Nanobody design against a bacterial PIN-domain protein

The target was a putative nucleic acid-binding protein from bacteria that contains a PIN domain. Its site comprised several helical segments and the adjoining loops in the C-terminal half of the chain.

Target sequence: MKIVSNTGPIIALAKIGKLGLLKEIAPEVLIPLTIYRELFAKVGRESQVIDQALADFMRVTEVKEIDPVITIAIAGLDEGEKQAIALASTFSEELVLLLDDRAGRRVAQKLGFSTTGSIGVLLRLKEKGAIENVGLLLSEMRDRGYWLDDKVIEVAKRLAGEND

Starting nanobody (VHH), with 122 residues: QVQLQESGGGLVQAGGSLRLSCAASGNILIYYIMGWYRQAPGKEREFVASITRNGYTDYADSVKGRFTISRDNAKNTVYLQMNSLKPEDTAVYYCAVEELNDDPLPTVEEYWGQGTQVTVSS

Predicted complex (target, then binder):
């Protein structure tokens, strides 16, 4: 199974020191060249963690020719989302699109792709025993500027089987 | 996009039992909680019980030990077994799904059934 990701989830996981755990979900994480350029432009403390992932389980992959049906369906999305969905459309094997935008996820779902986001990654990691406390990590994400409604955190904690 | 169909309500004497069912149809989501809420006349809707796809359950204090929530993942159906019913359990019971959407602005989307009446007589 492969993951194809845009920028937001990569940065979010890197900021809480959990980007390396993506390999517990999938042995290979692919990013389009456009997404790689966005990560490079946003260099900060997380750059070392991102570089380590690129040397291990993350791959920069060039988007090839795609089906015109795909091109039409993604036309209204931002470039990062277009490139992520376009890249995913070139594979025949099972994959998950890791997208942090509702519009991109809706288009991907209409096209038949499985999708998730940063919180969904944390929930999956908890299920695999790779992390112990989703609620704590979500609080840490909010402390670092990620906007999270209290109801979202409450529901995520319940999904993770956490009382606190 | 998710449709919920409740069944199993009715009239029962105090001390009796009922089993509510809720079948979910439509596009099934990965990150969701199914549960039951109730609303008595003149009161606000209140939480009764919930269950996640992994089987984590939660109960309101007023029903602990008397009600049991369960699910059949193959049928996307949740059940509420209600034992030792009391007149204060009289309410319209609503099936609900709370879906976590974790877009850049993560939200919780709620889907509700039409409700089923439970009446517990003295």
């Amino acid at each position: 199974m492969k993951i194809v990701s845009n920028t937001g989830p990569i940065i979010a996981l890197a900021k809480i020191g959990k980007l390396g755990l993506l390999k517990e979900i999938a042995p290979e994480v692919l990013i389009p060249l456009t997404i790689y350029r966005e990560l490079f432009a946003k260099v900060g403390r997380e750059s070392q963690v991102i570089d380590q992932a690129l040397a291990d389980f993350m791959r920069v992959t060039e988007v090839k020719e795609i089906d015109p049906v795909i091109t039409i369906a993604i036309a209204g999305l931002d470039e990062g989302e277009k490139q992520a969905i376009a890249l995913a459309s070139t594979f025949s094997e099972e994959l998950v699109l890791l997208l942090d935008d509702r519009a991109g996820r809706r288009v991907a779902q209409k096209l038949g792709f499985s999708t998730t986001g940063s919180i969904g990654v944390l929930l999956r990691l908890k299920e695999k025993g790779a992390i112990e406390n989703v609620g704590l990590l979500l609080s840490e994400m909010r402390d670092r500027g990620y906007w999270l409604d209290d109801k979202v955190i409450e529901v995520a904690k319940r999904l993770a089987g956490e009382n606190d | 996009q998710v449709q919920l169909q409740e069944s199993g309500g009715g009239l029962v004497q105090a001390g009796g039992s009922l089993r509510l069912s809720c079948a979910a149809s439509g596009n099934i989501l990965i990150y969701y909680i199914m549960g039951w809420y109730r609303q008595a006349p003149g009161k606000e809707r209140e939480f009764v019980a919930s269950i996640t796809r992994n089987g984590y359950t939660d109960y309101a204090d007023s029903v602990k030990g008397r009600f049991t929530i369960s699910r059949d993942n193959a049928k996307n159906t949740v059940y509420l077994q209600m034992n030792s019913l009391k007149p204060e359990d009289t309410a319209v019971y609503y099936c609900a799904v709370e879906e976590l959407n974790d877009d850049p602005l993560p939200t919780v989307e709620e889907y509700w059934g039409q409700g089923t009446q439970v009446t517990v007589s003295s």

Both chains are numbered sequentially, without an antibody numbering scheme. All structures and changes in binding were computed, not measured. A script chose mutations in the nanobody, and each variant was built on and compared with the best design so far, the incumbent.

Variant 1. N54H replaced a CDR2 asparagine that hydrogen-bonded to the target's E127 and packed against it. Carrying it, the binder was predicted to bind less well, and the starting design remained the incumbent. No reliable pose emerged. The larger ring may have been unable to reproduce the amide's hydrogen-bond geometry.

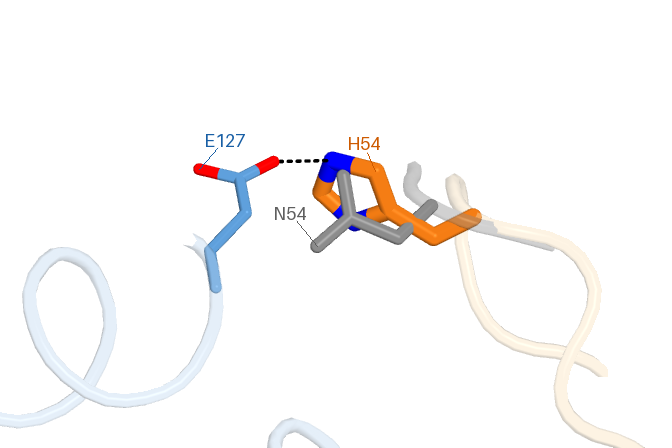
N54H beside the target's E127, with the old side chain in gray, the new one in orange and target residues in blue. Only one of the repeated predictions is pictured each time, with dashes for its possible hydrogen bonds; some don't hold up in repeat predictions, and the text doesn't count them.

Variant 2. L100T changed a CDR3 leucine that rested on the target's I119, V152 and L159. The predicted outcome was a less stable complex, and the mutation was dropped. The binder could not be placed with confidence. Threonine, shorter and partly polar, probably covered this hydrophobic patch poorly.

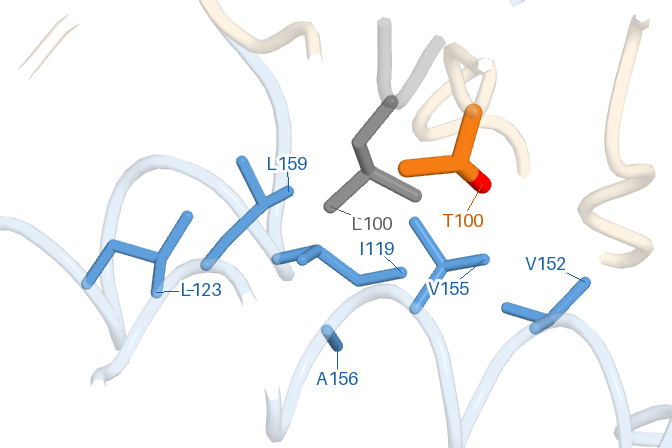
L100T with the target's I119, V152 and L159.

Variant 3. Y31L removed a CDR1 tyrosine that hydrogen-bonded to the backbone of the target's G120 and packed on G120 and L123. It appeared to improve modelled binding and was carried forward. The leucine only grazed the target's G120, L123 and L159, and the binder's R53 lost its salt bridge to the target's E127. These contacts did not explain the gain, though relief of crowding was possible.

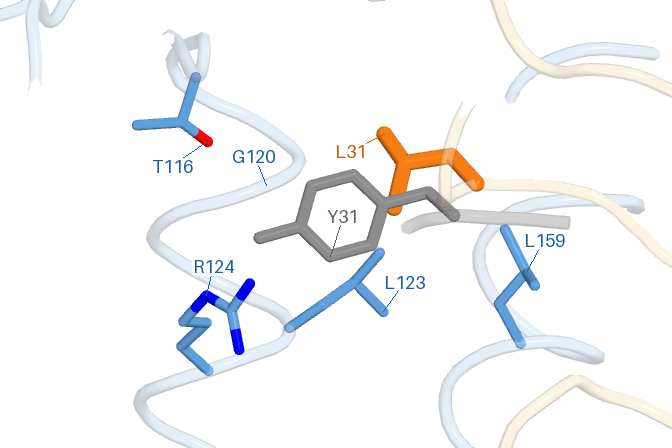
Y31L near the target's G120, L123 and L159.

Variant 4. Y32N altered the next CDR1 residue, which just brushed the target's L159. Grafting it onto the incumbent improved the predicted grip, and it was kept. Asparagine touched L159 just as lightly, so the effect was probably indirect. In CDR3, L100 gained packing on the target's V155 and D102 on its S118, while D103 and P104 lost packing on the target's R102 and D101, respectively.

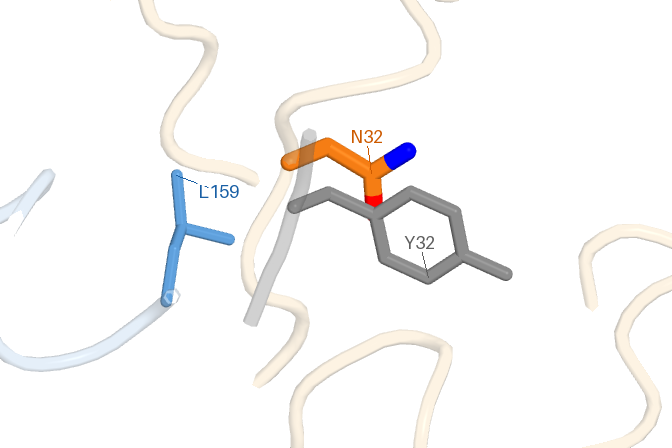
Y32N beside the target's L159.

Variant 5. N101I and P104E came together in CDR3. The asparagine had packed on the target's R102 and hydrogen-bonded to its R105, and the proline had packed on its D100. The pair strongly favored binding in the prediction, and both joined the incumbent. I101 kept only the R102 packing, while E104 formed a backbone-to-backbone hydrogen bond with the target's D100 despite their like charges. Proline lacks a backbone NH, so replacing it may have allowed that bond, but neither mutation was tested alone. The binder's E99 also lost a salt bridge to the target's R102.

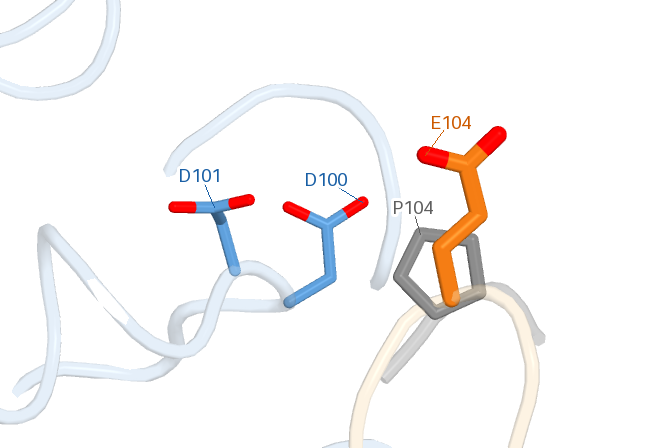
P104E with the target's D100 and D101.

Variant 6. D103G removed a CDR3 side chain that lay against the target's D100. With it, predicted binding fell far below the incumbent's, and it was rejected. Glycine barely reached the target's D100, Y146 and W147, and the pose shifted. The binder's E98 lost its salt bridge to the target's K151, and Y56 and L100 lost packing on its L159 and V155, respectively. Glycine's flexibility may have unsettled a loop that positioned the whole binder.

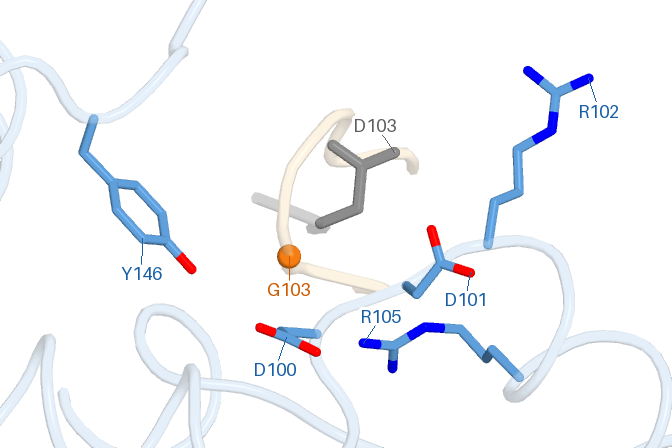
D103G near the target's D100, D101, R102, R105 and Y146.

Variant 7. L100W enlarged the CDR3 leucine, by then seated on the target's I119, V155, A156 and L159. The computed outcome was a greatly destabilized complex, so leucine stayed. No dependable pose was found. Taken with L100T, this suggested that the patch required the right size and shape as well as a nonpolar side chain.

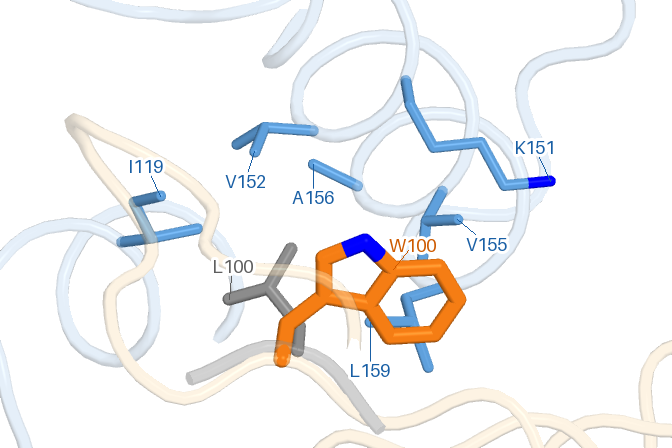
L100W laid onto the incumbent's pose, among the target's I119, V155, A156 and L159.

Variant 8. N32V revisited the CDR1 position that skimmed the target's L159. It appeared to have essentially no effect on predicted binding, and asparagine was retained. Valine made the same faint contact, while the binder's I33 gained packing on the target's V155 and L31 lost packing on its L123. Polarity seemed to matter little between these two compact residues.

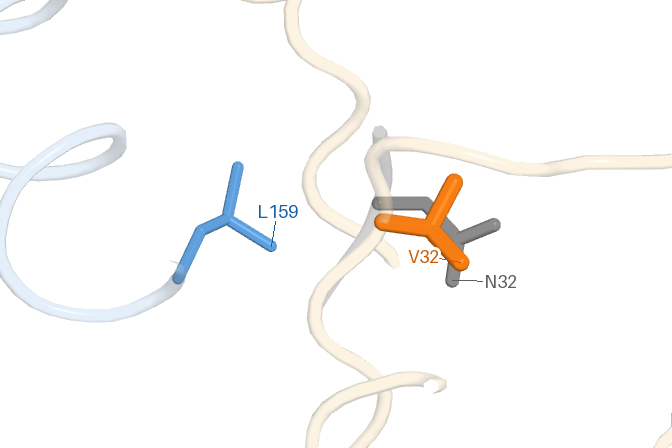
N32V beside the target's L159.

Variant 9. D102S and L105Y both changed CDR3. The aspartate had hydrogen-bonded to the target's backbone at G117, S118, I119 and G120, and the leucine had packed on its W147. Adding the pair loosened the modelled grip, and neither was kept. Y105 still lay on W147, but S102 held only the I119 bond from that series, along with a backbone hydrogen bond to the target's R105. A carboxylate suits a run of backbone NH groups, so its loss was the likelier cause, although the tyrosine could not be excluded.

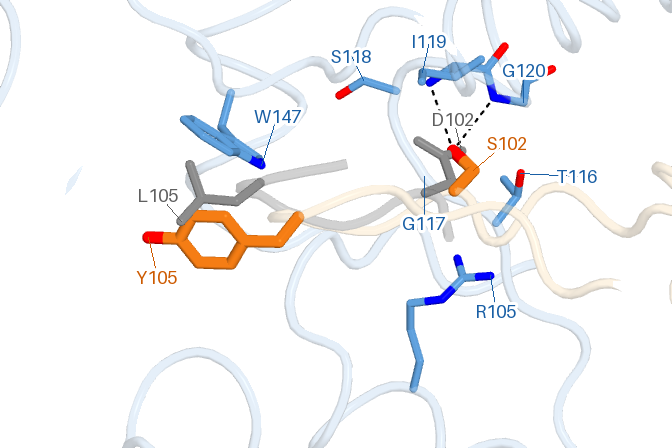
D102S and L105Y with the target's R105, G117 to G120 and W147.

Variant 10. E99Q neutralized a CDR3 glutamate with no consistent target contact, and L105I reshaped the leucine on the target's W147. Together they favored predicted binding and gave a new incumbent. Q99 grazed the target's R102, and I105 stayed on W147. The binder's D103 gained a hydrogen bond to the backbone of the target's R102 and packed on its D101, despite the like charge. The loop may have settled more closely, though the credit could not be divided.

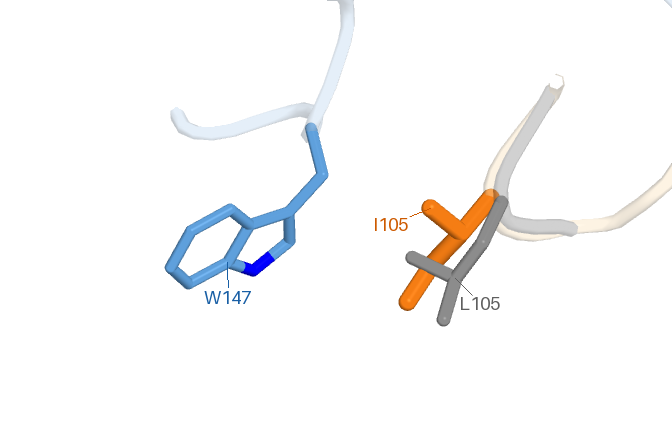
L105I against the target's W147.

Variant 11. N32W changed the CDR1 residue at the edge of the target's L159, and I105Q changed the CDR3 residue on its W147. Carrying both, the binder had weaker predicted binding, and they were discarded. Each new side chain kept its predecessor's contact, but the binder's D103 lost its hydrogen bond and packing with the target's R102. Restored aromatic bulk at 32 or polarity at 105 could have been responsible.

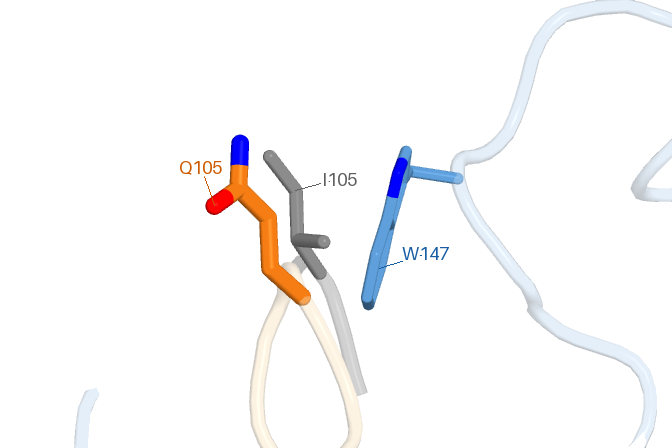
I105Q against the target's W147.

Variant 12. I33V shortened a CDR1 residue packed on the target's R158 and L159, while Y56G removed a CDR2 ring lying on its L159, A160 and G161. The predicted outcome was a complex of about equal stability, and the incumbent stood. V33 kept both contacts and G56 made no lasting ones. New packing by the binder's D58 on the target's N163, and by E98 on its V155, may have compensated.

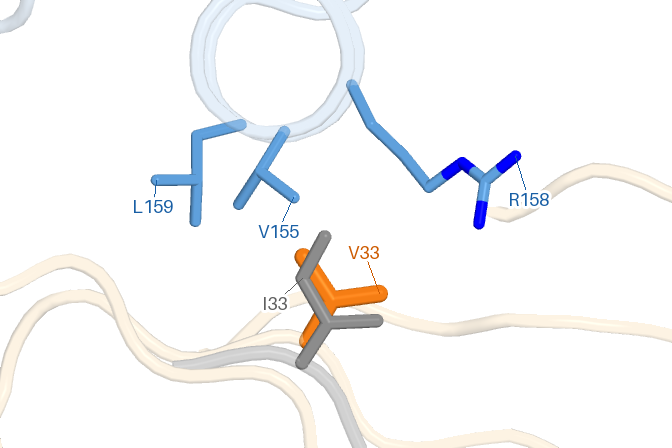
I33V with the target's V155, R158 and L159.

Variant 13. S50R replaced a CDR2 serine in slight contact with the target's R158, and L100R replaced the CDR3 leucine on its I119, V155, A156 and L159. The pair appeared to impair modelled binding severely and was rejected. There was no trustworthy pose. Either charge could have been costly, since one would presumably face a hydrophobic patch and the other an arginine.

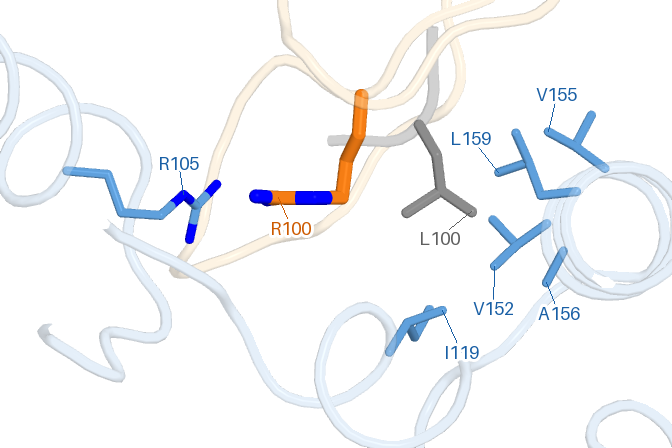
L100R laid onto the incumbent's pose, near the target's I119, V155, A156 and L159.

Variant 14. I33L changed the CDR1 residue on the target's R158 and L159, and E104D shortened the CDR3 residue that packed and backbone-bonded with its D100. Grafting them onto the incumbent weakened its predicted hold, so both were dropped. Each position kept its contacts, but the binder's Y56 and D103 lost packing on the target's L159 and D100, respectively. Small changes in shape may have displaced neighbors, with neither mutation clearly at fault.

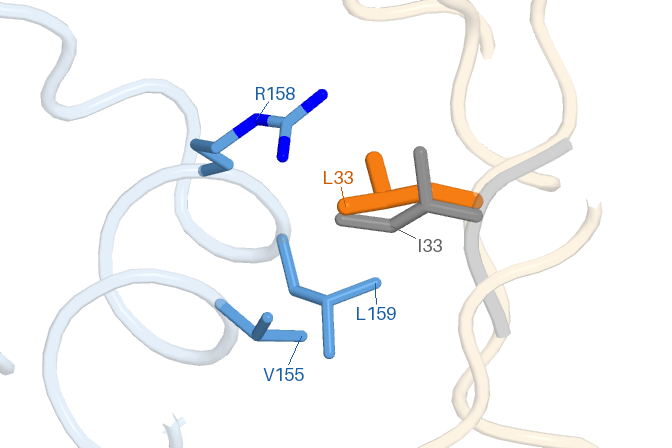
I33L with the target's V155, R158 and L159.

Variant 15. L29A trimmed a CDR1 leucine that scarcely reached the target's R102. Its influence on predicted binding was about neutral, and it was not adopted. Alanine made no persistent contact, and the binder's D103 lost packing on the target's D100. The leucine probably contributed little.

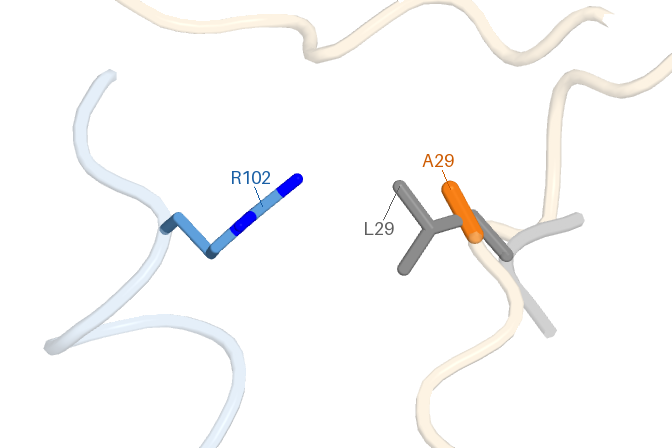
L29A near the target's R102.

Variant 16. L100R and E104R put arginines into CDR3, replacing the leucine on the target's I119, V155, A156 and L159 and the glutamate beside its D100. With both, the binder was predicted to bind far worse, and the incumbent was unchanged. No pose could be assigned confidently. R104 might have complemented the target's D100, but any benefit was probably overwhelmed by a charge on the hydrophobic patch.

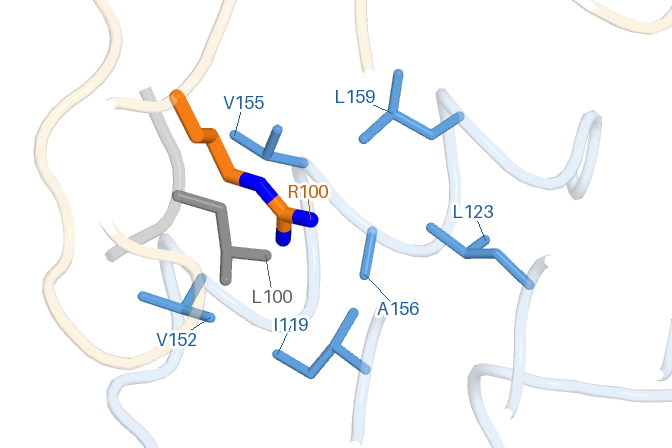
L100R among the target's I119, V155, A156 and L159.

Variant 17. Y56H changed the CDR2 ring on the target's L159, A160 and G161. It came with D103G in CDR3, where the aspartate now packed on the target's D100, D101 and R102, hydrogen-bonded to the R102 backbone and formed a salt bridge with R105. The computed outcome was a less stable complex, and neither was kept. H56 retained only G161, and G103 merely brushed the target's D100. Variant 6 pointed to the glycine as the likelier cause, though the histidine may have contributed.

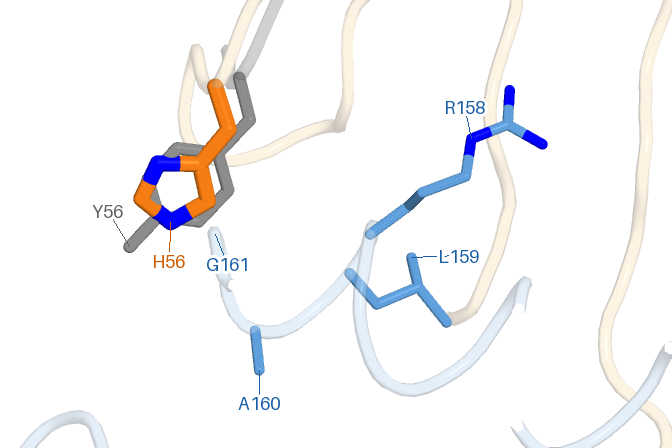
Y56H with the target's L159, A160 and G161.

The best design was variant 10, carrying Y31L, Y32N, E99Q, N101I, P104E and L105I. Its interface was modelled with confidence, and its predicted binding was far better than the starting design's.

Final sequence: QVQLQESGGGLVQAGGSLRLSCAASGNILILNIMGWYRQAPGKEREFVASITRNGYTDYADSVKGRFTISRDNAKNTVYLQMNSLKPEDTAVYYCAVEQLIDDEIPTVEEYWGQGTQVTVSS

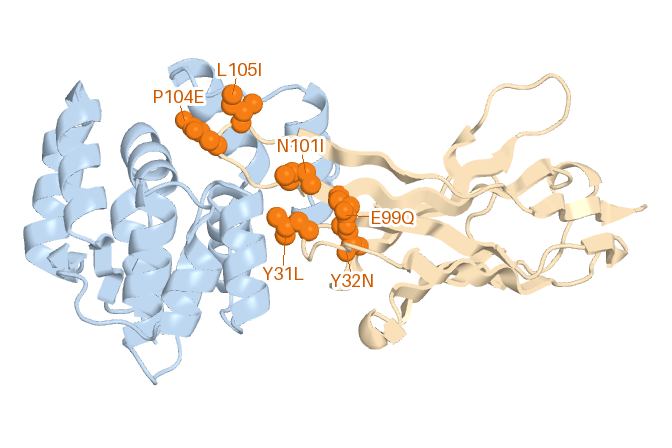
The final complex, with the target in pale blue, the binder in pale orange and the side chains that differ from the start as orange spheres.

The predictions favored an interface carried mainly by CDR3. Leucine at binder position 100 suited the target's I119, V155, A156 and L159, with the binder's P106 and V108 covering adjacent hydrophobic surface. Aspartate at 102 engaged the target's G117 to G120 backbone, and aspartate at 103 met its R102 and R105. The binder's E98 and E110 paired with the target's K151, E98 also with R158, and E109 with R102, although these glutamates were never varied.

Among the mutations, the predictions favored leucine at 31 and a compact residue at 32. They also favored isoleucine at 101 with glutamate at 104, and glutamine at 99 with isoleucine at 105, each only as a pair. Position 29 tolerated trimming, as did 33 and 56 together. They argued against threonine, tryptophan or arginine at 100, glycine at 103 and histidine at 54, and less directly against giving up the carboxylate at 102.